Scientist: This site on a cupin domain-containing protein from Actinomycetes mixes exposed proline, valine and tryptophan with charged side chains and open backbone. A binder has to cover the greasy parts while satisfying the polar groups beside them. We start from a 64-residue, three-helix minibinder.

Target: MHHRPIVLHQDDIAPESWDDPVRGTLSFRTLLGGAATPTGQFTAGVADLPPGGWLGAHAHDQAEVYFVLEGELLLRLDDTDHRLRAGSTVFLPGGATHGVTNTGDAVARVFYVLAAGSFEEVGYRFGT

Starting binder: MTEEEWDERARNDPEGYEEYKKYLLEEKEYVIKNLKENSNLSDEKIKEVEERNSREIREALARI

This is the structural model for those sequences.
């Protein structure tokens, strides 16, 4: 399948949410790699965590990058916690267990890129 | 395991149910500990998060 260049604004993509005790409390927009934005190479989006919001510890085979756009987060990466703030950049190798918690009093926002051709192919594994 | 796989194991195996419950409680405890120790949130907001997390766990277990 031949993929074409894509230019969009995040407001063009409706957010979706996870809100349960396994996955956490956050919303996100799959900007690239969603059904309307096929790439075949990368999935990318923006996650918004409200104050006290969180993404449960999980792993997936695909490598991932985080870039913190705003706010304060605590990243659980395997057995270590890392404080993140705007400008913080994270490389997550495939298989690394990671999760985040918004430790600030405002919305935290993260741009993420997964080395996956589409969002639906990412197998999120929550637990241990 | 996906969220759905956690539910499936919990429904089909008493040990799976206990593992699910333990996992949910441990994740809640970790999140709340981080908020208490590492956040700028008020005590009142942290309590709101703790109450929401507790309710969500209770509801998830009740669906089993």
């Amino acid at each position: 399948m031949h993929h074409r260049p894509i230019v969009l604004h995040q407001d063009d993509i409706a957010p979706e949410s996870w809100d349960d005790p396994v996955r956490g409390t956050l919303s996100f927009r799959t900007l690239l790699g969603g059904a309307a934005t096929p790439t075949g190479q990368f999935t990318a989006g923006v996650a918004d965590l409200p104050p006290g919001g969180w993404l449960g510890a999980h792993a997936h085979d695909q490598a991932e990058v985080y870039f913190v756009l705003e706010g304060e987060l605590l990243l659980r990466l395997d057995d270590t916690d890392h404080r993140l703030r705007a400008g913080s950049t994270v490389f997550l190798p495939g298989g690394a267990t990671h999760g985040v918690t918004n430790t600030g009093d405002a919305v935290a926002r993260v741009f993420y890129v997964l080395a996956a051709g589409s969002f639906e192919e990412v197998g999120y594994r929550f637990g241990t | 395991m996906t969220e759905e796989e956690w539910d499936e194991r919990a429904r089909n195996d008493p040990e799976g149910y206990e593992e699910y419950k333990k996992y949910l409680l441990e994740e809640k405890e970790y999140v709340i500990k981080n908020l208490k120790e590492n956040s700028n949130l008020s005590d009142e907001k942290i309590k709101e998060v703790e109450e929401r997390n507790s309710r969500e766990i209770r509801e998830a277990l009740a669906r089993i």

Colleague: Every statement about binding here rests on how a predicted interface scores, so structures and outcomes alike are computed, not measured. The binder's second helix lies across the target's strands, while its other helices and the loop after helix 2 mostly meet target loops.

Scientist: With the start as the current lead, what does S39→Y do?

Colleague: Predicted binding is far weaker. S39, in the loop after helix 2, rests against target T103. The tyrosine design has no reliable placement on the target, so I can only infer that the ring needs more room than this spot offers.

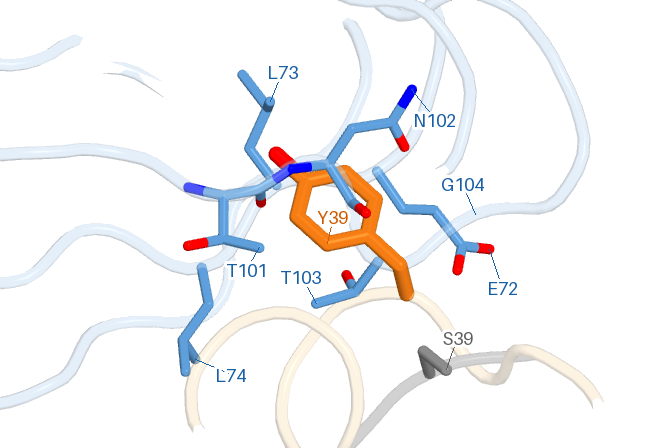
S39→Y overlaid on the earlier pose near target T101 and T103, with the old side chain gray, the new one orange and target residues blue. Here and below, any dashes link polar atoms that lie close in one sampled model; the description keeps to bonds found in a majority of the models.

Scientist: What about V31→I + R52→F?

Colleague: That design is inferior by the score. V31 in helix 2 lies against target W54, while R52 in helix 3 only grazes target T25. The new complex is uncertain, and this pair alone cannot tell us which replacement is responsible.

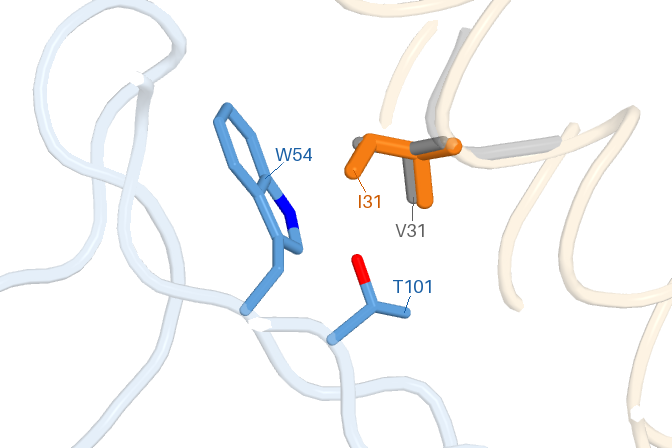
V31→I beside target W54 and T101.

Scientist: How does S39→H fare?

Colleague: The modelled interface deteriorates sharply, leaving no dependable pose. Histidine and tyrosine differ chemically, but both put a ring where the small serine meets target T103. That suggests a size limit, or a loop shape that depends on serine.

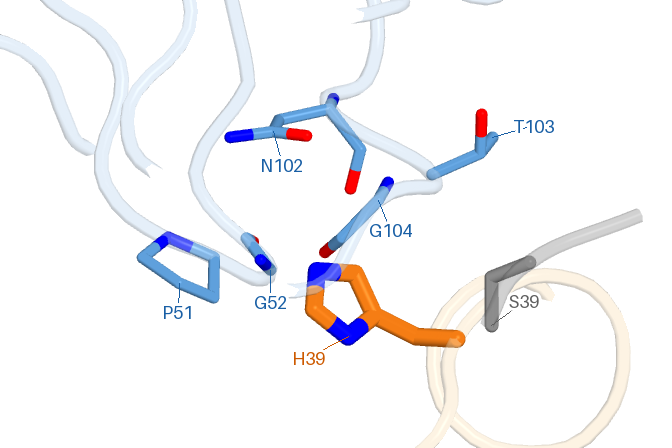
S39→H near target P51, T103 and G104.

Scientist: What comes of E3→D + V49→M?

Colleague: Predicted binding is reduced. E3 in helix 1 lies against target V22 and R23 and forms a salt bridge with that arginine, though it also sits near the acidic target D20. V49 in helix 3 just brushes target G52. Aspartate may have too little reach, or methionine too much bulk, but the new arrangement is uncertain and the two effects cannot be separated.

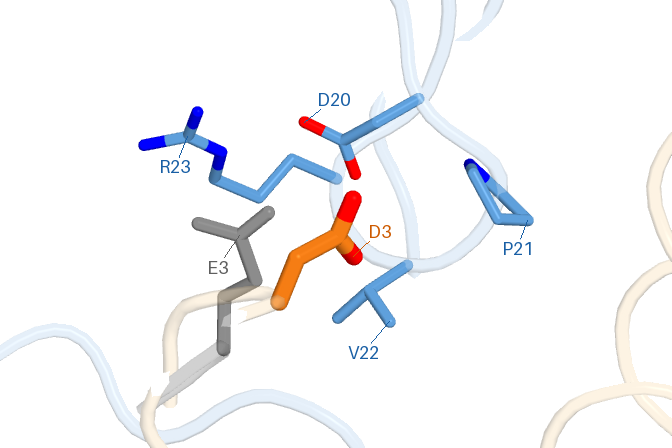
E3→D next to target D20, V22 and R23.

Scientist: Suppose we make E27→S in helix 2.

Colleague: Predicted binding is essentially unchanged, so the start remains the current lead. E27 forms a salt bridge with target R76, whereas serine only skims target P21 and W54. An exposed ion pair may bring little net benefit, since both charges give up some contact with water to form it.

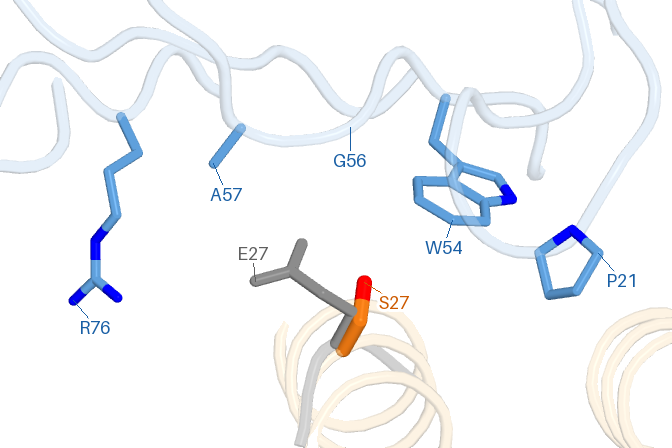
E27→S with target P21, W54 and R76.

Scientist: And K45→L, in helix 3?

Colleague: Predicted binding is greatly reduced. K45 leans on target P51, and leucine might seem a natural partner for a proline ring, yet this design finds no clear binding position. The original contact does not explain so large a loss.

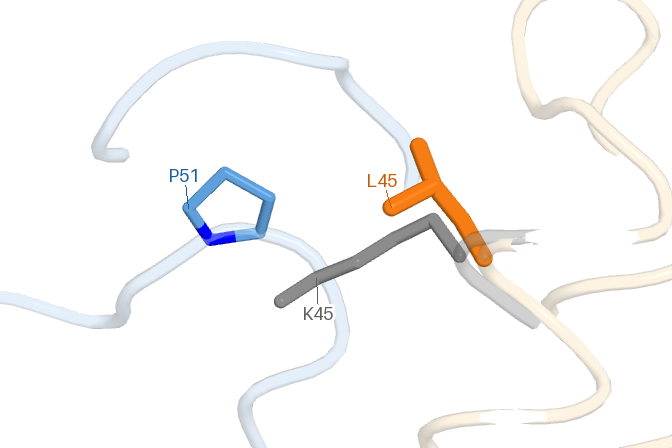
K45→L overlaid on the earlier pose beside target P51.

Scientist: What happens with L41→H?

Colleague: It is far inferior by the score. L41, in the binder's loop, fits against target P51 and D105, and the histidine design cannot be placed with confidence. A flat, polar ring is probably a poor substitute for a branched hydrocarbon on this patch.

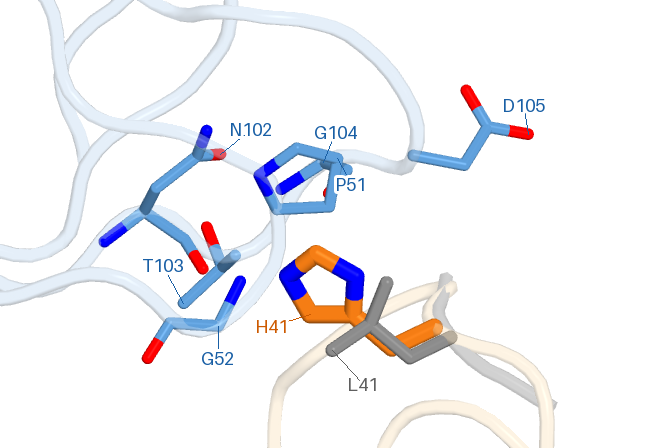
L41→H overlaid on the earlier pose near target P51, G104 and D105.

Scientist: Y30→F removes just a hydroxyl. What is the result?

Colleague: The modelled interface deteriorates. Y30 in helix 2 lays its ring against target R76 and hydrogen-bonds to target D81. Phenylalanine keeps the ring but cannot make that bond. Its pose is unreliable, but the comparison suggests that the hydroxyl contributes.

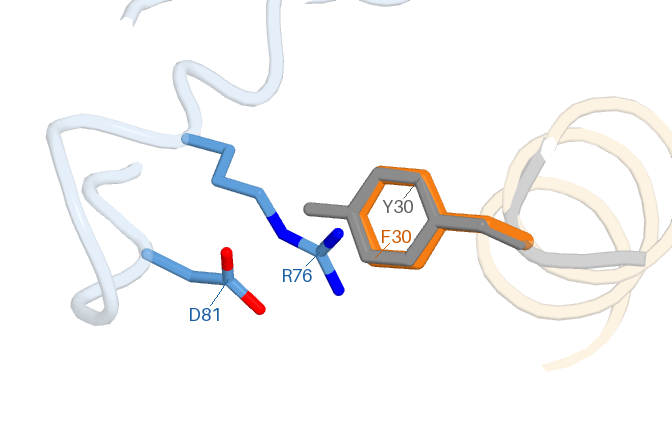
Y30→F beside target R76 and D81.

Scientist: Where does V31→W rank?

Colleague: About level with the current lead, and it is not carried forward. Tryptophan keeps valine's contact with target W54 and also reaches target T101. There appears to be room for a large side chain here, but filling it brings no predicted gain.

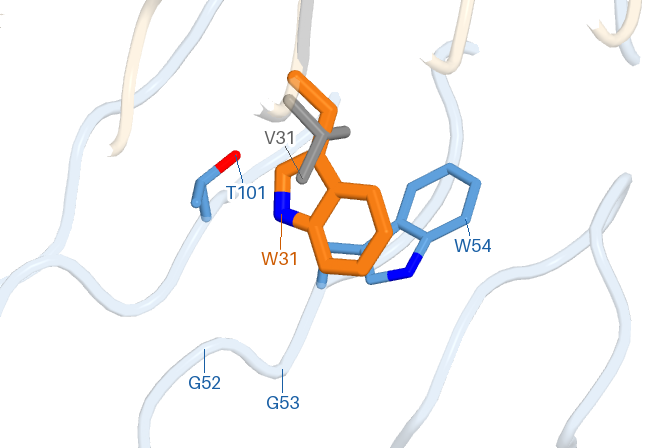
V31→W near target G52, W54 and T101.

Scientist: What about L35→H + N40→K?

Colleague: Predicted binding is much weaker, with no trustworthy pose. L35 in helix 2 covers target G52 and T101. N40 in the loop hydrogen-bonds to target E72 and pairs its backbone with that of target T103. Histidine adds polarity to a packing contact, and lysine, although opposite in charge to E72, may not reproduce asparagine's geometry. Either or both could be responsible.

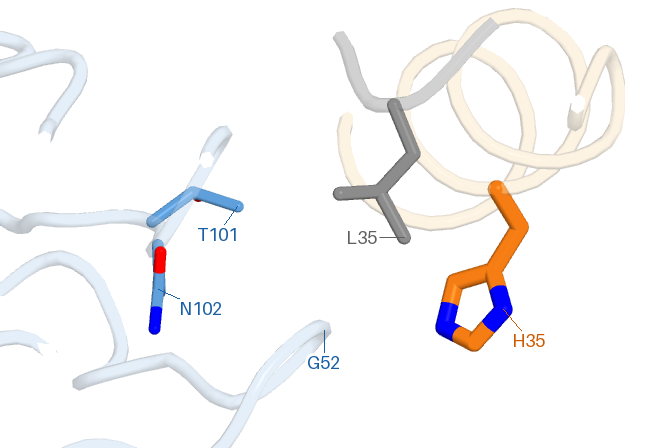
L35→H overlaid on the earlier pose near target G52, T101 and N102.

Scientist: And Y30→D?

Colleague: The modelled interface deteriorates severely, and the binder's position becomes uncertain. Aspartate could in principle attract target R76, but it removes the ring that lies against that arginine and brings negative charge toward target D81. That may be why it costs more than phenylalanine does.

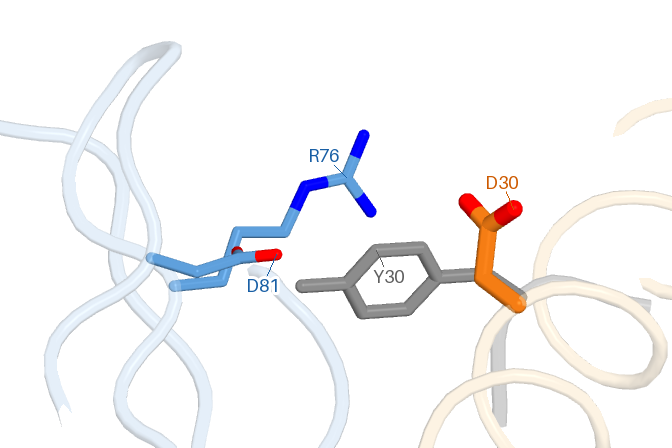
Y30→D overlaid on the earlier pose beside target R76 and D81.

Scientist: What does E56→S do in helix 3?

Colleague: Predicted binding is much stronger, and this design becomes the current lead. E56 rests on target P21 but holds its negative charge close to target D19. Serine is neutral and only lightly touches target D20 and P21. Elsewhere, binder W6 gains a contact with target V22. I infer that relieving the repulsion is worth more than the packing given up.

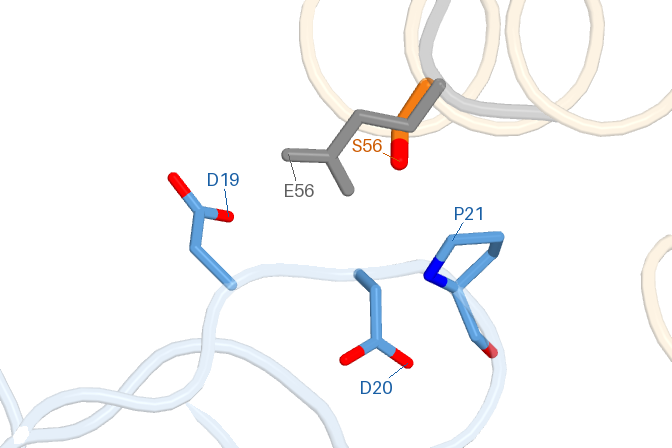
E56→S near target D19, D20 and P21.

Scientist: With S56 in place, how does L41→H fare?

Colleague: Predicted binding is again greatly reduced. In the current lead, L41 lies against target D105. Histidine touches target P51, G104 and D105 and hydrogen-bonds to the G104 backbone. However, binder N40 loses its backbone bond to target T103, and binder W6 loses its contact with target V22. The ring seems to gain its own contacts at the expense of the loop's alignment.

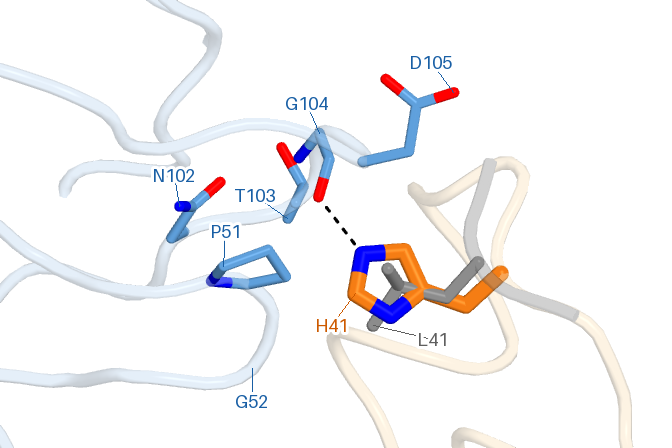
L41→H among target P51, T103, G104 and D105.

Scientist: What is the effect of N34→Q?

Colleague: The modelled interface improves, so the current lead now carries Q34 along with S56. Both amides lie against target L74 from helix 2, and the contact between binder W6 and target V22 disappears. Glutamine's extra methylene may fit the leucine better, but the contacts do not establish a reason.

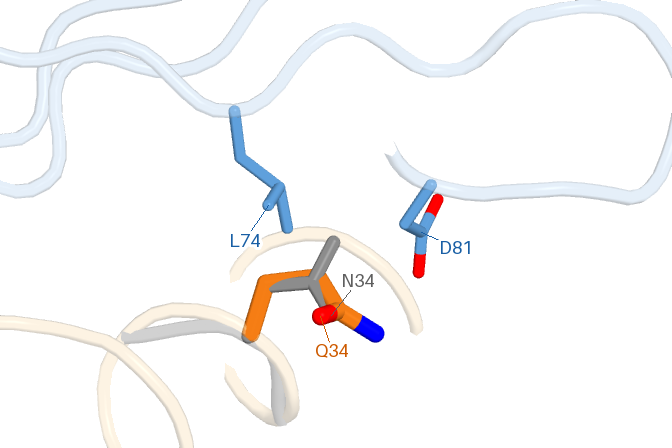
N34→Q beside target L74 and D81.

Scientist: And N38→D, a turn further along that helix?

Colleague: That design is far inferior by the score. N38 nestles against target R83 and hydrogen-bonds to it through both side chain and backbone. Aspartate looks like a good partner for arginine, yet no convincing complex results. Perhaps the neutral amide matters, or an acid is unwelcome on a surface that also carries target E72.

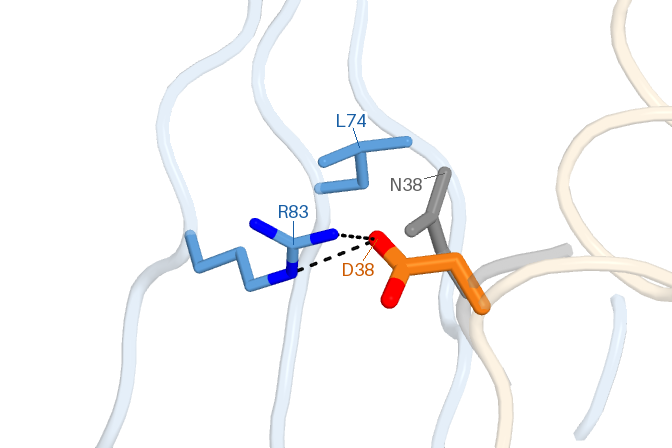
N38→D with target L74 and R83.

Scientist: How does Y23→I compare?

Colleague: Predicted binding is far weaker. Y23 reaches from helix 2 to target G127, lying against it and hydrogen-bonding to its backbone. Isoleucine hardly reaches that glycine, and binder L35 loses a contact with target T103. Binder E27 gains a bond to the backbone of target A57, and binder S56 settles on target P21, but these apparently cannot replace the tyrosine's length and hydroxyl.

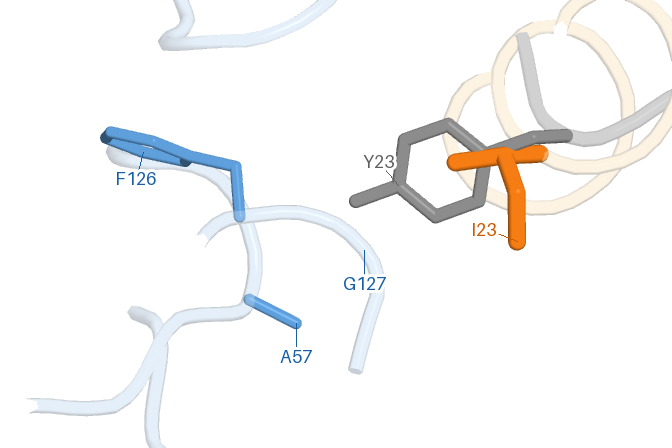
Y23→I near target A57, F126 and G127.

Scientist: What does V31→I do by itself?

Colleague: The score hardly moves, and valine stays. Both side chains lie against target W54. This hints that R52→F is behind the loss in the earlier pair, although the current lead has changed since then.

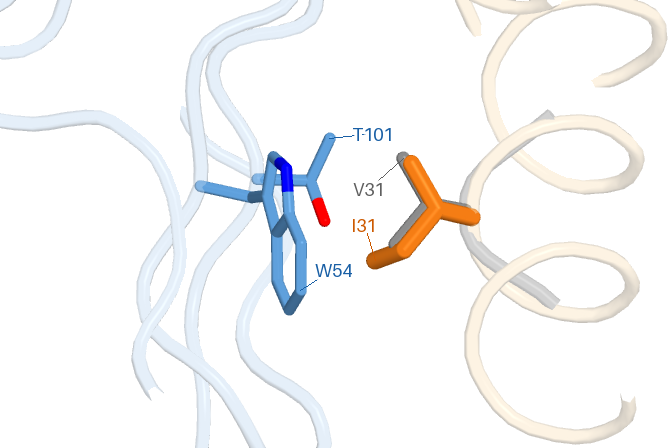
V31→I alongside target W54 and T101.

Scientist: What about E27→D?

Colleague: The modelled interface deteriorates greatly. Aspartate keeps the salt bridge with target R76, while binder L35 loses its contact with target T103 and binder Y20 gains one with target V22. Serine is tolerated here in the starting design, so shortness alone is an unlikely cause. Holding the bridge with a shorter arm may pull helix 2 out of its preferred position.

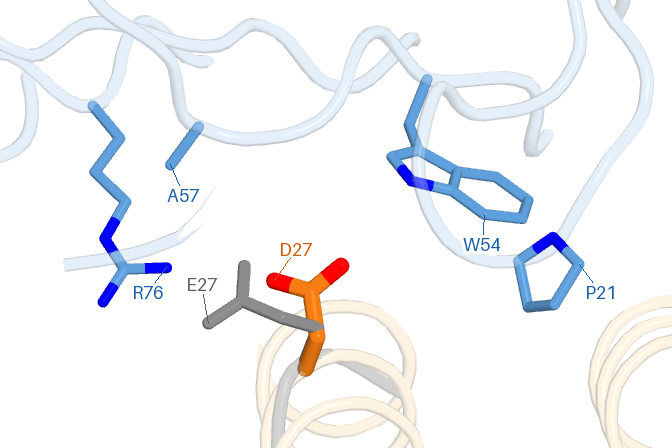
E27→D near target W54, A57 and R76.

Scientist: And E3→L + L24→I?

Colleague: Predicted binding is improved, and this becomes the current lead. In the previous lead, E3 lies against target V22 and R23 with no salt bridge, still close to the negative charge of target D20. Leucine keeps that packing without the charge. In helix 2, L24 touches target P21 and V22, whereas isoleucine keeps only P21. Binder E27 also gains contact with target W54, and binder K45 leaves target P51. Reduced repulsion is a plausible explanation, but neither replacement is tested alone.

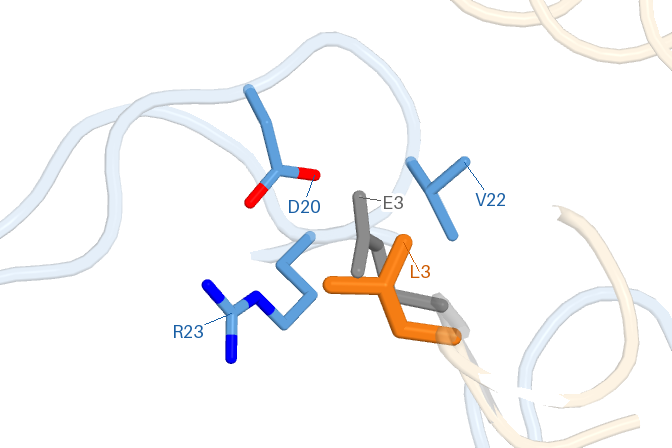
E3→L beside target D20, V22 and R23.

Scientist: Which design ranks highest overall?

Colleague: The one carrying E3→L + L24→I + N34→Q + E56→S. It is far superior to the start by the score, and its interface is predicted with confidence.

Final binder: MTLEEWDERARNDPEGYEEYKKYILEEKEYVIKQLKENSNLSDEKIKEVEERNSRSIREALARI

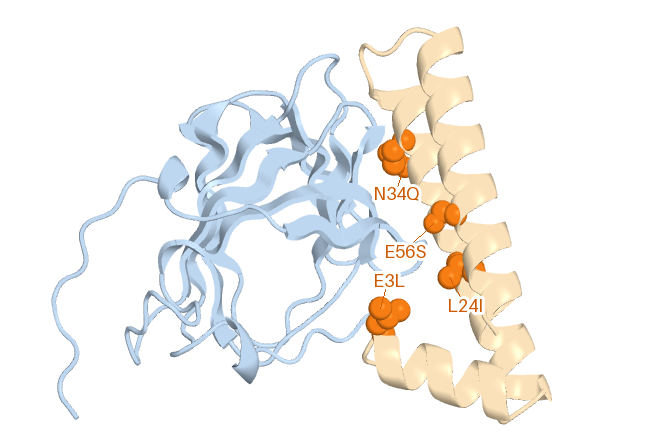
The whole final complex, with the target pale blue, the binder pale orange and the side chains that differ from the start shown as orange spheres.

Scientist: So what does this target want from a binder?

Colleague: The predictions favor uncharged side chains facing the target stretch from D19 to V22. A small serine suits binder position 56, while nonpolar L3, I24, I57 and A60 cover target P21 and V22. At the target's tail, binder M1 and W6 hydrogen-bond to the backbone of F126, and binder Y23 to that of G127.

Along helix 2, they favor tyrosine at 30 for target R76 and D81, glutamine at 34 against target L74, and asparagine at 38 for target R83. Binder L35 covers target G52, T101 and T103, and position 31 accepts hydrophobic side chains of several sizes against target W54. The binder's loop does best with a small S39 and an aliphatic L41, flanking N40 with its bonds to target E72 and T103.

They disfavor rings at binder positions 39 and 41, leucine at 45, and the loss of either Y23 or Y30. They also argue against choosing an acid merely because a target arginine is near: aspartate at 27, 30 or 38 makes predicted binding much weaker, so reach and neighboring charges deserve as much attention as the possible ion pair.